Designing a nanobody against a Bacteroidota HTH lysR-type domain-containing protein

The target is an HTH lysR-type domain-containing protein from Bacteroidota.

Target sequence: MNYKIKSRIWIESENGVFLGEGRVRLLKAIADTGSLSKAASSLDMSYKKAWKLLDSINKTAKKPLVITSTGGKGGGGANLTSYGEKVIETFDTINQKCWEFLDNELKNISL

Starting nanobody, numbered sequentially along the chain: EVQLVESGGGVVQPGGSLRLSCVASRIIKRPYTMAWYRQTPGNQRDWLATIDLSGDTRYADSVKGRFTVSRDNAKNTVYLQMNSLRPEDTALYYCRDYWRDYWGQGTLVTVSS

Computed backbone of the complex, before any changes:
């Protein structure tokens, strides 16, 4: 029997959840599509839910992670800031280090 | 959609060098975190090296000082320069787009005396 240890992390501030798997997925989809509406659709998420998540992220952040523009049809454009890109890569790096640690620990246990 | 293609694998003598390439099938808007892994038969994929958007790199202890990860954004390509190869480096080598969680099909490296 081959096992794998899985983990999920999230980052909290004193003002609530800042980042987690779901929020990071939304931010990555915004970066890839350039649109909050398209990002939401790609995740089977309502536009209203996506907007609320983004608003929550920006309120718990030290700096804006996403910049939106007013648009016509489709809700306008959205792009990550340089700070947003760096924060997401930091989150991914922390995840990778966690998975490396868990993989090593698995070698030392008996299941 | 993005597909990753590794190349540059082959057979090499111990102490030799190889340079692996990982090419995305279309232009990536932003070349976020990319990584190299390897796999030997019957084992999990082992992480080797990572390069992020800023160009900062990380290496597994087993390859530090011998392997170098780099990228060429104009060619949408990530490289793994492998020096001082050992028989223990024989494996199937994969690249990974960490941002989008895509994997290549791998390129085989054989180090035999």
């Amino acid at each position: 029997m081959n096992y794998k240890i899985k983990s999920r992390i999230w980052i909290e501030s004193e003002n609530g959840v800042f980042l987690g798997e779901g929020r990071v997925r939304l931010l990555k989809a915004i970066a890839d599509t350039g649109s909050l509406s398209k990002a939401a659709s790609s995740l089977d998420m309502s536009y209203k839910k996506a907007w609320k998540l983004l608003d929550s992220i920006n309120k718990t952040a030290k700096k804006p992670l996403v910049i939106t523009s007013t648009g016509g049809k489709g809700g306008g454009g959205a792009n990550l800031t340089s700070y947003g890109e760096k924060v997401i890569e930091t989150f991914d790096t922390i995840n990778q280090k966690c998975w490396e640690f868990l993989d090593n620990e698995l070698k030392n246990i008996s299941l | 959609e993005v597909q990753l293609v590794e190349s540059g694998g082959g057979v090499v003598q111990p102490g030799g060098s190889l340079r692996l390439s990982c090419v995305a099938s279309r232009i990536i808007k932003r070349p976020y975190t990319m990584a190299w892994y390897r796999q030997t038969p019957g084992n999990q994929r082992d992480w080797l090296a990572t390069i992020d958007l800023s160009g900062d790199t990380r290496y597994a202890d087993s390859v530090k000082g011998r392997f170098t990860v780099s990228r060429d954004n104009a060619k949408n390509t990530v490289y793994l320069q492998m020096n001082s190869l050992r028989p223990e480096d024989t494996a199937l080598y994969y690249c990974r787009d960490y941002w989008r969680d895509y994997w290549g099909q791998g390129t085989l490296v054989t180090v035999s005396s």

All structures and outcomes here come from a predictive model, and none has been tested by experiment.

The first variant makes the change R58F in CDR2. The binder's R58 forms a salt bridge with target E100, hydrogen-bonds to Q96 and lies against the like-charged K97. The predicted effect is about neutral, and the starting sequence remains the working design. F58 makes no steady contact, while binder Y32 shifts from target E85 to hydrogen bonds with D92 and the E89 backbone. The arginine appears dispensable, perhaps because such adjustments compensate.

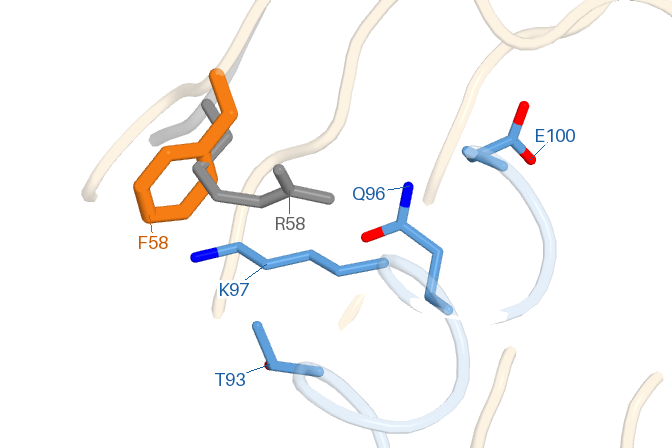
R58F, with the old side chain in gray, the new one in orange, and target T93, Q96, K97 and E100 in blue. Here and below, any dashes link polar atoms that lie close in one sampled model; some don't hold up in repeat predictions, and the text doesn't count them.

Y32Q+L53D alters CDR1 and CDR2. Binder Y32 hydrogen-bonds to target E85 and rests against E85 and E89, while L53 lies against E85 and bonds to E89 through its backbone. This variant is predicted to bind far worse, and the model cannot place it confidently. Removing a ring and bringing a carboxylate toward the glutamates could each be costly.

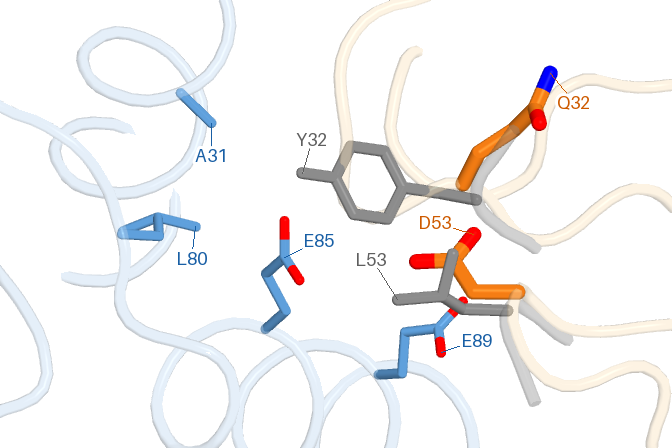
Y32Q+L53D laid onto the working design's pose, with target A31, L80, E85 and E89.

S54D+R58G replaces a CDR2 serine that only grazes target K86 and E89, along with the arginine that pairs with target E100. The modelled interaction gets much weaker, with no reliable pose. Since R58F is tolerated, the lost salt bridge is an unlikely sole cause. Aspartate may repel E89, or glycine may loosen the binder's backbone.

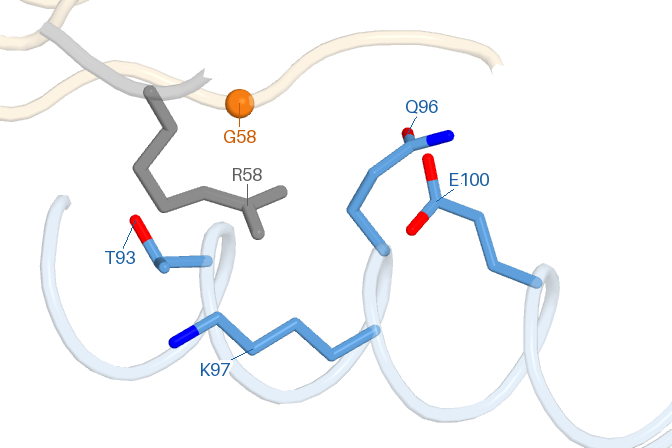
R58G beside target T93, Q96, K97 and E100.

In T50R, the CDR2 threonine that hydrogen-bonds to target Q96 becomes arginine. The change is computed to be unfavorable, and the binder's placement becomes uncertain. A long, charged side chain probably fits poorly where a short hydroxyl-bearing one meets the helix.

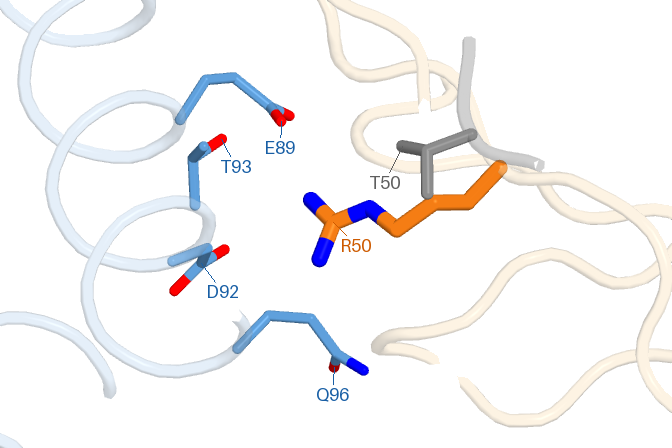
T50R with target E89, D92, T93 and Q96.

D52R+R58E reverses two CDR2 charges. Binder D52 sits near the like-charged target E89, and R58 pairs with target E100. By the model, this variant is far less likely to bind, and no dependable pose emerges. Although R52 might complement E89, E58 would face another acid, and arginine may be too large for position 52. The two effects cannot be separated.

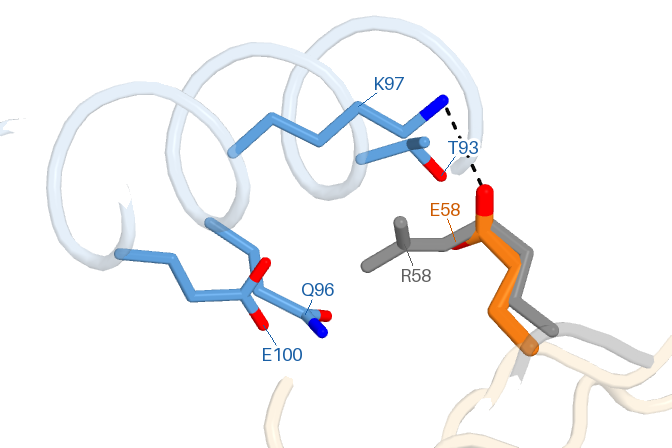
R58E near target T93, Q96, K97 and E100.

T33S+R58N shortens two side chains. T33, in CDR1, hydrogen-bonds to target E89 through both backbone and side chain, and R58 reaches target Q96, K97 and E100. The predicted effect is negative, leaving the pose unresolved. Serine keeps the hydroxyl but may hold it less firmly in place, although the asparagine could also be responsible.

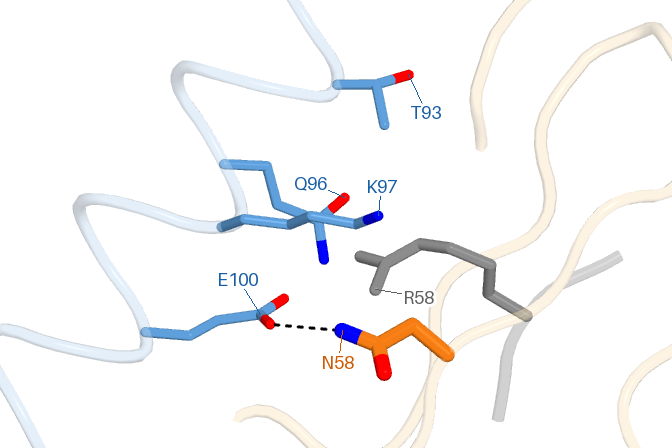
R58N with target T93, Q96, K97 and E100.

W99R changes the binder's CDR3 tryptophan, which lies against target K28, L80 and I88, hydrogen-bonds to D32 and makes a backbone hydrogen bond to K28. The modelled interaction becomes much weaker, and the binder finds no convincing position. Despite the acids nearby, this site probably prefers a nonpolar ring to a positive charge beside K28.

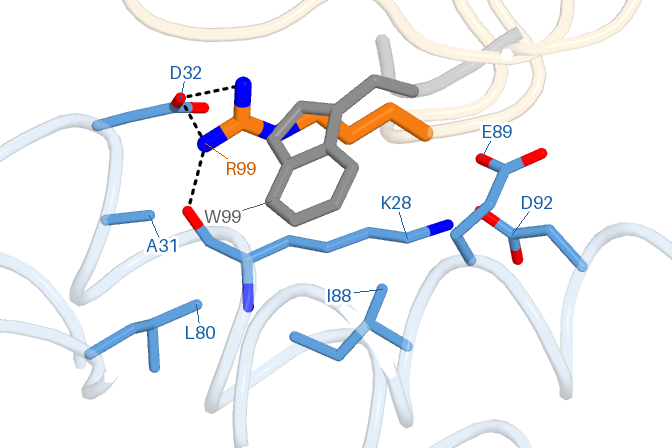
W99R among target K28, A31, D32, L80 and I88.

Y32S+Y98T replaces the CDR1 tyrosine on target E85 and E89 and the CDR3 tyrosine on target D92, Q96 and W99. The variant is predicted to bind worse, with no trustworthy pose. Small polar side chains presumably cover too little of the helix, though either change could dominate.

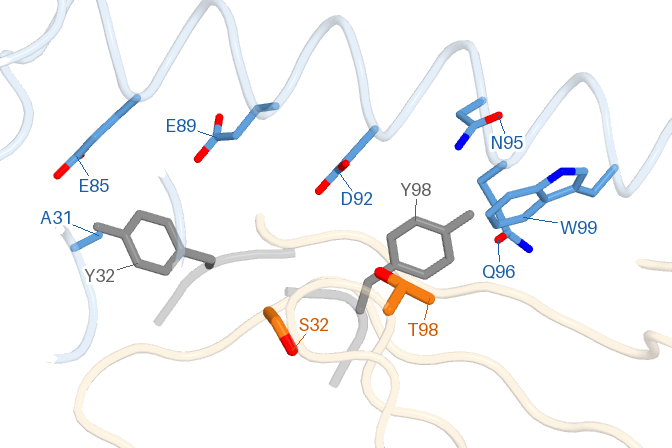
Y32S+Y98T with target E85, E89, D92, Q96 and W99.

With S54I, the CDR2 serine that brushes target K86 and E89 becomes isoleucine. The model rates this variant less likely to bind and cannot settle its placement. Such slight contacts do not explain the result, though a bulky, branched residue might distort the loop.

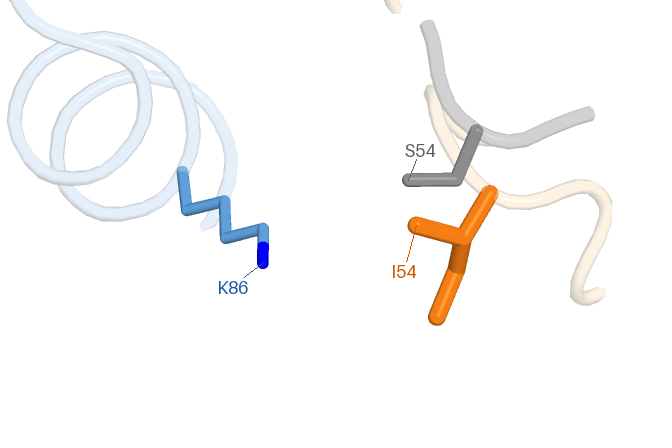
S54I near target K86.

Y32L+T50S changes the binder tyrosine on target E85 and E89 and the threonine bonded to target Q96. The pair is computed to be strongly unfavorable, and the pose is in doubt. Leucine cannot supply the tyrosine's hydrogen bond, and serine lacks threonine's methyl group, so either loss may matter.

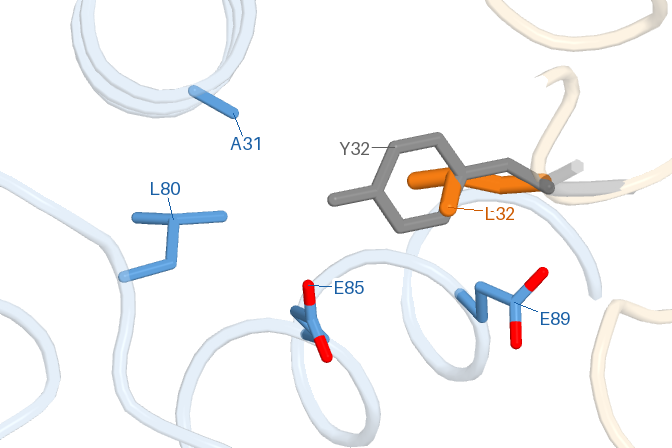
Y32L laid onto the working design's pose, with target A31, L80, E85 and E89.

K29R+Y32G falls within CDR1, where K29 has no steady target contact and Y32 engages target E85 and E89. The predicted effect is negative, without a credible pose. Losing the tyrosine is the likelier cause, since K29R is conservative, but neither change is tested alone.

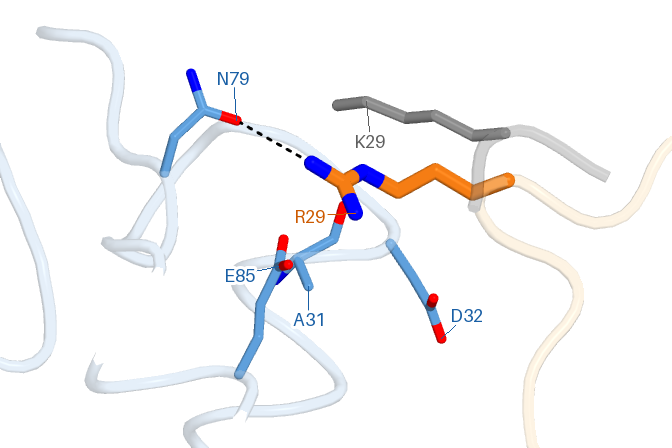
K29R with target A31, D32, N79 and E85.

W99F+R100H alters neighboring CDR3 residues. The binder's W99 sits against target K28, L80 and I88 and bonds to D32, with which R100 forms a salt bridge. The modelled interaction gets stronger, and this variant becomes the working design. F99 keeps the backbone bond to K28 and contacts K28, A31 and I88, while H100 hydrogen-bonds to D32. The smaller, nonpolar ring may fit this patch more neatly, though the gain belongs to the pair.

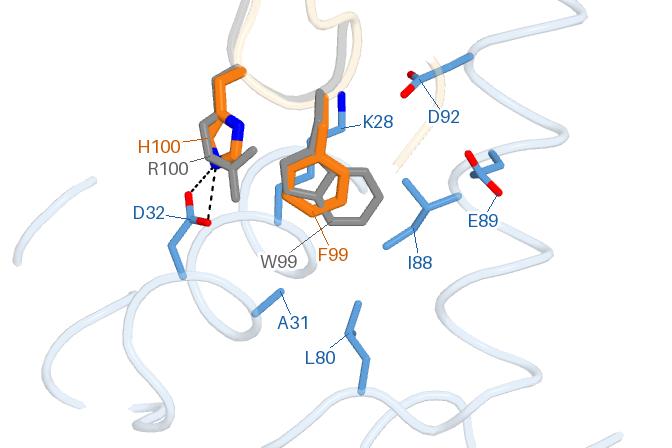
W99F+R100H with target K28, A31, D32, L80 and I88.

T33Y+R96Q replaces the binder threonine bonded to target E89 and a CDR3 arginine with no steady target contact. It is predicted to bind far worse than the working design, and its placement is unreliable. Tyrosine may be too large for the close approach to E89, and the arginine might support the binder's own loop.

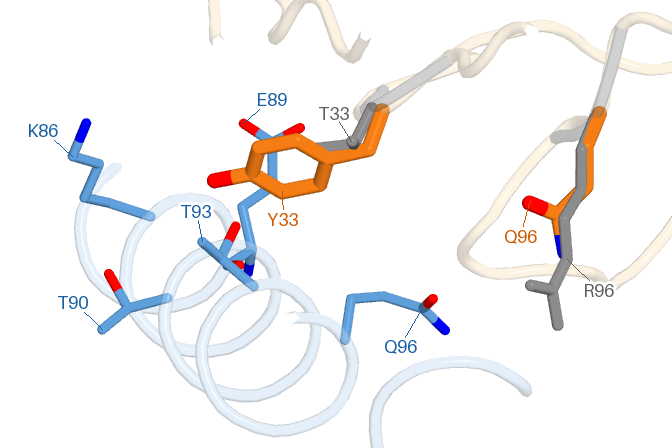
T33Y+R96Q laid onto the working design's pose, with target K86, E89, T90, T93 and Q96.

D52L+Y98F removes the CDR2 acid near target E89 and the hydroxyl of binder Y98, which now hydrogen-bonds to and rests on target Q96. The predicted effect is positive, and both changes are carried forward. L52 lies against E89, and F98 stays on Q96 while adding a backbone bond to target K28. Binder Y32 moves from E85 to I88 and the E89 backbone. Relief of charge repulsion is a plausible reason, but D52L is not isolated.

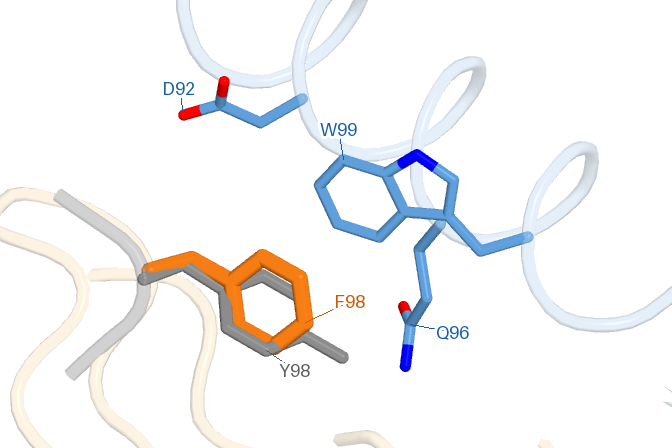
Y98F beside target D92, Q96 and W99.

F98L+H100R revisits CDR3, where F98 contacts target K28 and Q96 and H100 rests on and bonds to target D32. By the model, the variant is more likely to bind, so it becomes the working design. L98 fits against target D92, Q96 and W99, and the restored R100 recovers its salt bridge with D32. Binder Y32 returns to E85, and framework Y37 gains a hydrogen bond to target Q96. Leucine's fit and the charge pair may both contribute.

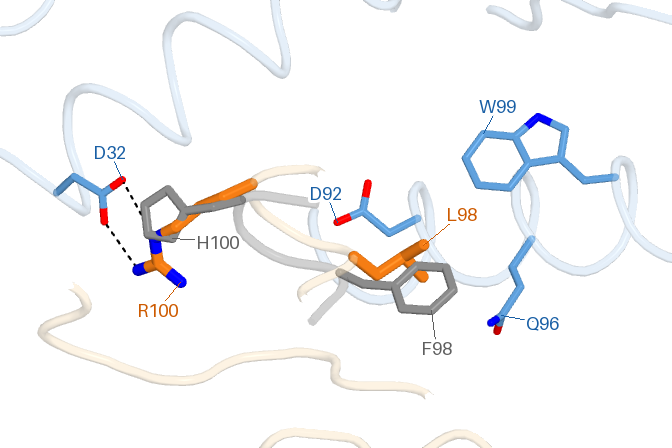
F98L+H100R with target D32, D92, Q96 and W99.

P31L replaces a CDR1 proline that has no steady target contact. The change is computed to be favorable and is kept. L31 makes no steady contact either, while binder R96 takes over from L98 against target W99. The contacts do not explain the gain, which may come from freeing the loop's backbone.

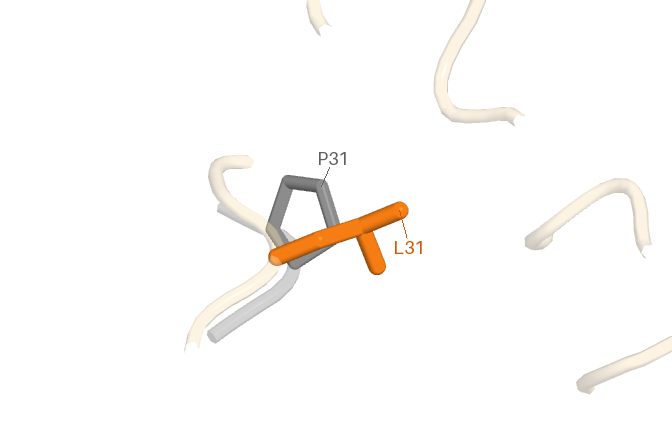
P31L, with no target residue close enough to be drawn.

The best design overall carries P31L+D52L+Y98L+W99F. It is predicted to bind far better than the starting nanobody, and its modelled interface is confident.

Final sequence: EVQLVESGGGVVQPGGSLRLSCVASRIIKRLYTMAWYRQTPGNQRDWLATILLSGDTRYADSVKGRFTVSRDNAKNTVYLQMNSLRPEDTALYYCRDLFRDYWGQGTLVTVSS

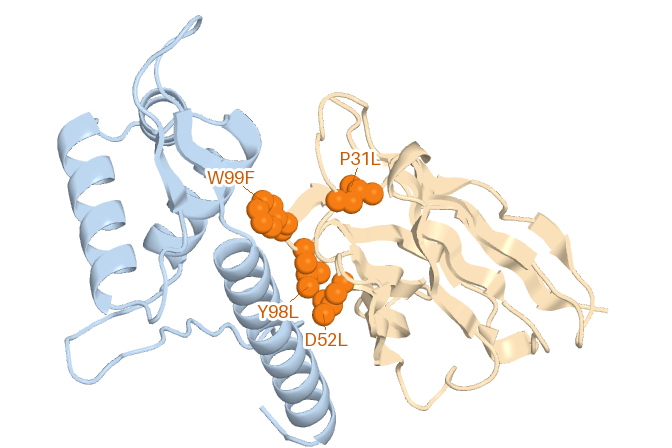
The final complex, with the target in pale blue, the binder in pale orange and the side chains that differ from the start as orange spheres.

The predictions favor a binder that follows the target's helical surface from E85 to E100 and reaches the patch around K28, A31 and I88. On that patch they favor phenylalanine at binder position 99, with arginine at 100 pairing with target D32. Leucines suit binder position 98, against target D92 and Q96, and position 52, in place of an acid beside target E89. The binder's polar contacts come from R30 and Y32 at target E85, T33 and the L53 backbone at E89, and Y37 and T50 at Q96. Binder R58 pairs with target E100 but can give way to phenylalanine, and leucine is preferred to proline at 31.

The predictions disfavor arginine at binder positions 50 and 99 and isoleucine at 54. They also suggest keeping Y32 and T33 and avoiding new acids in CDR2, although that evidence comes only from paired changes.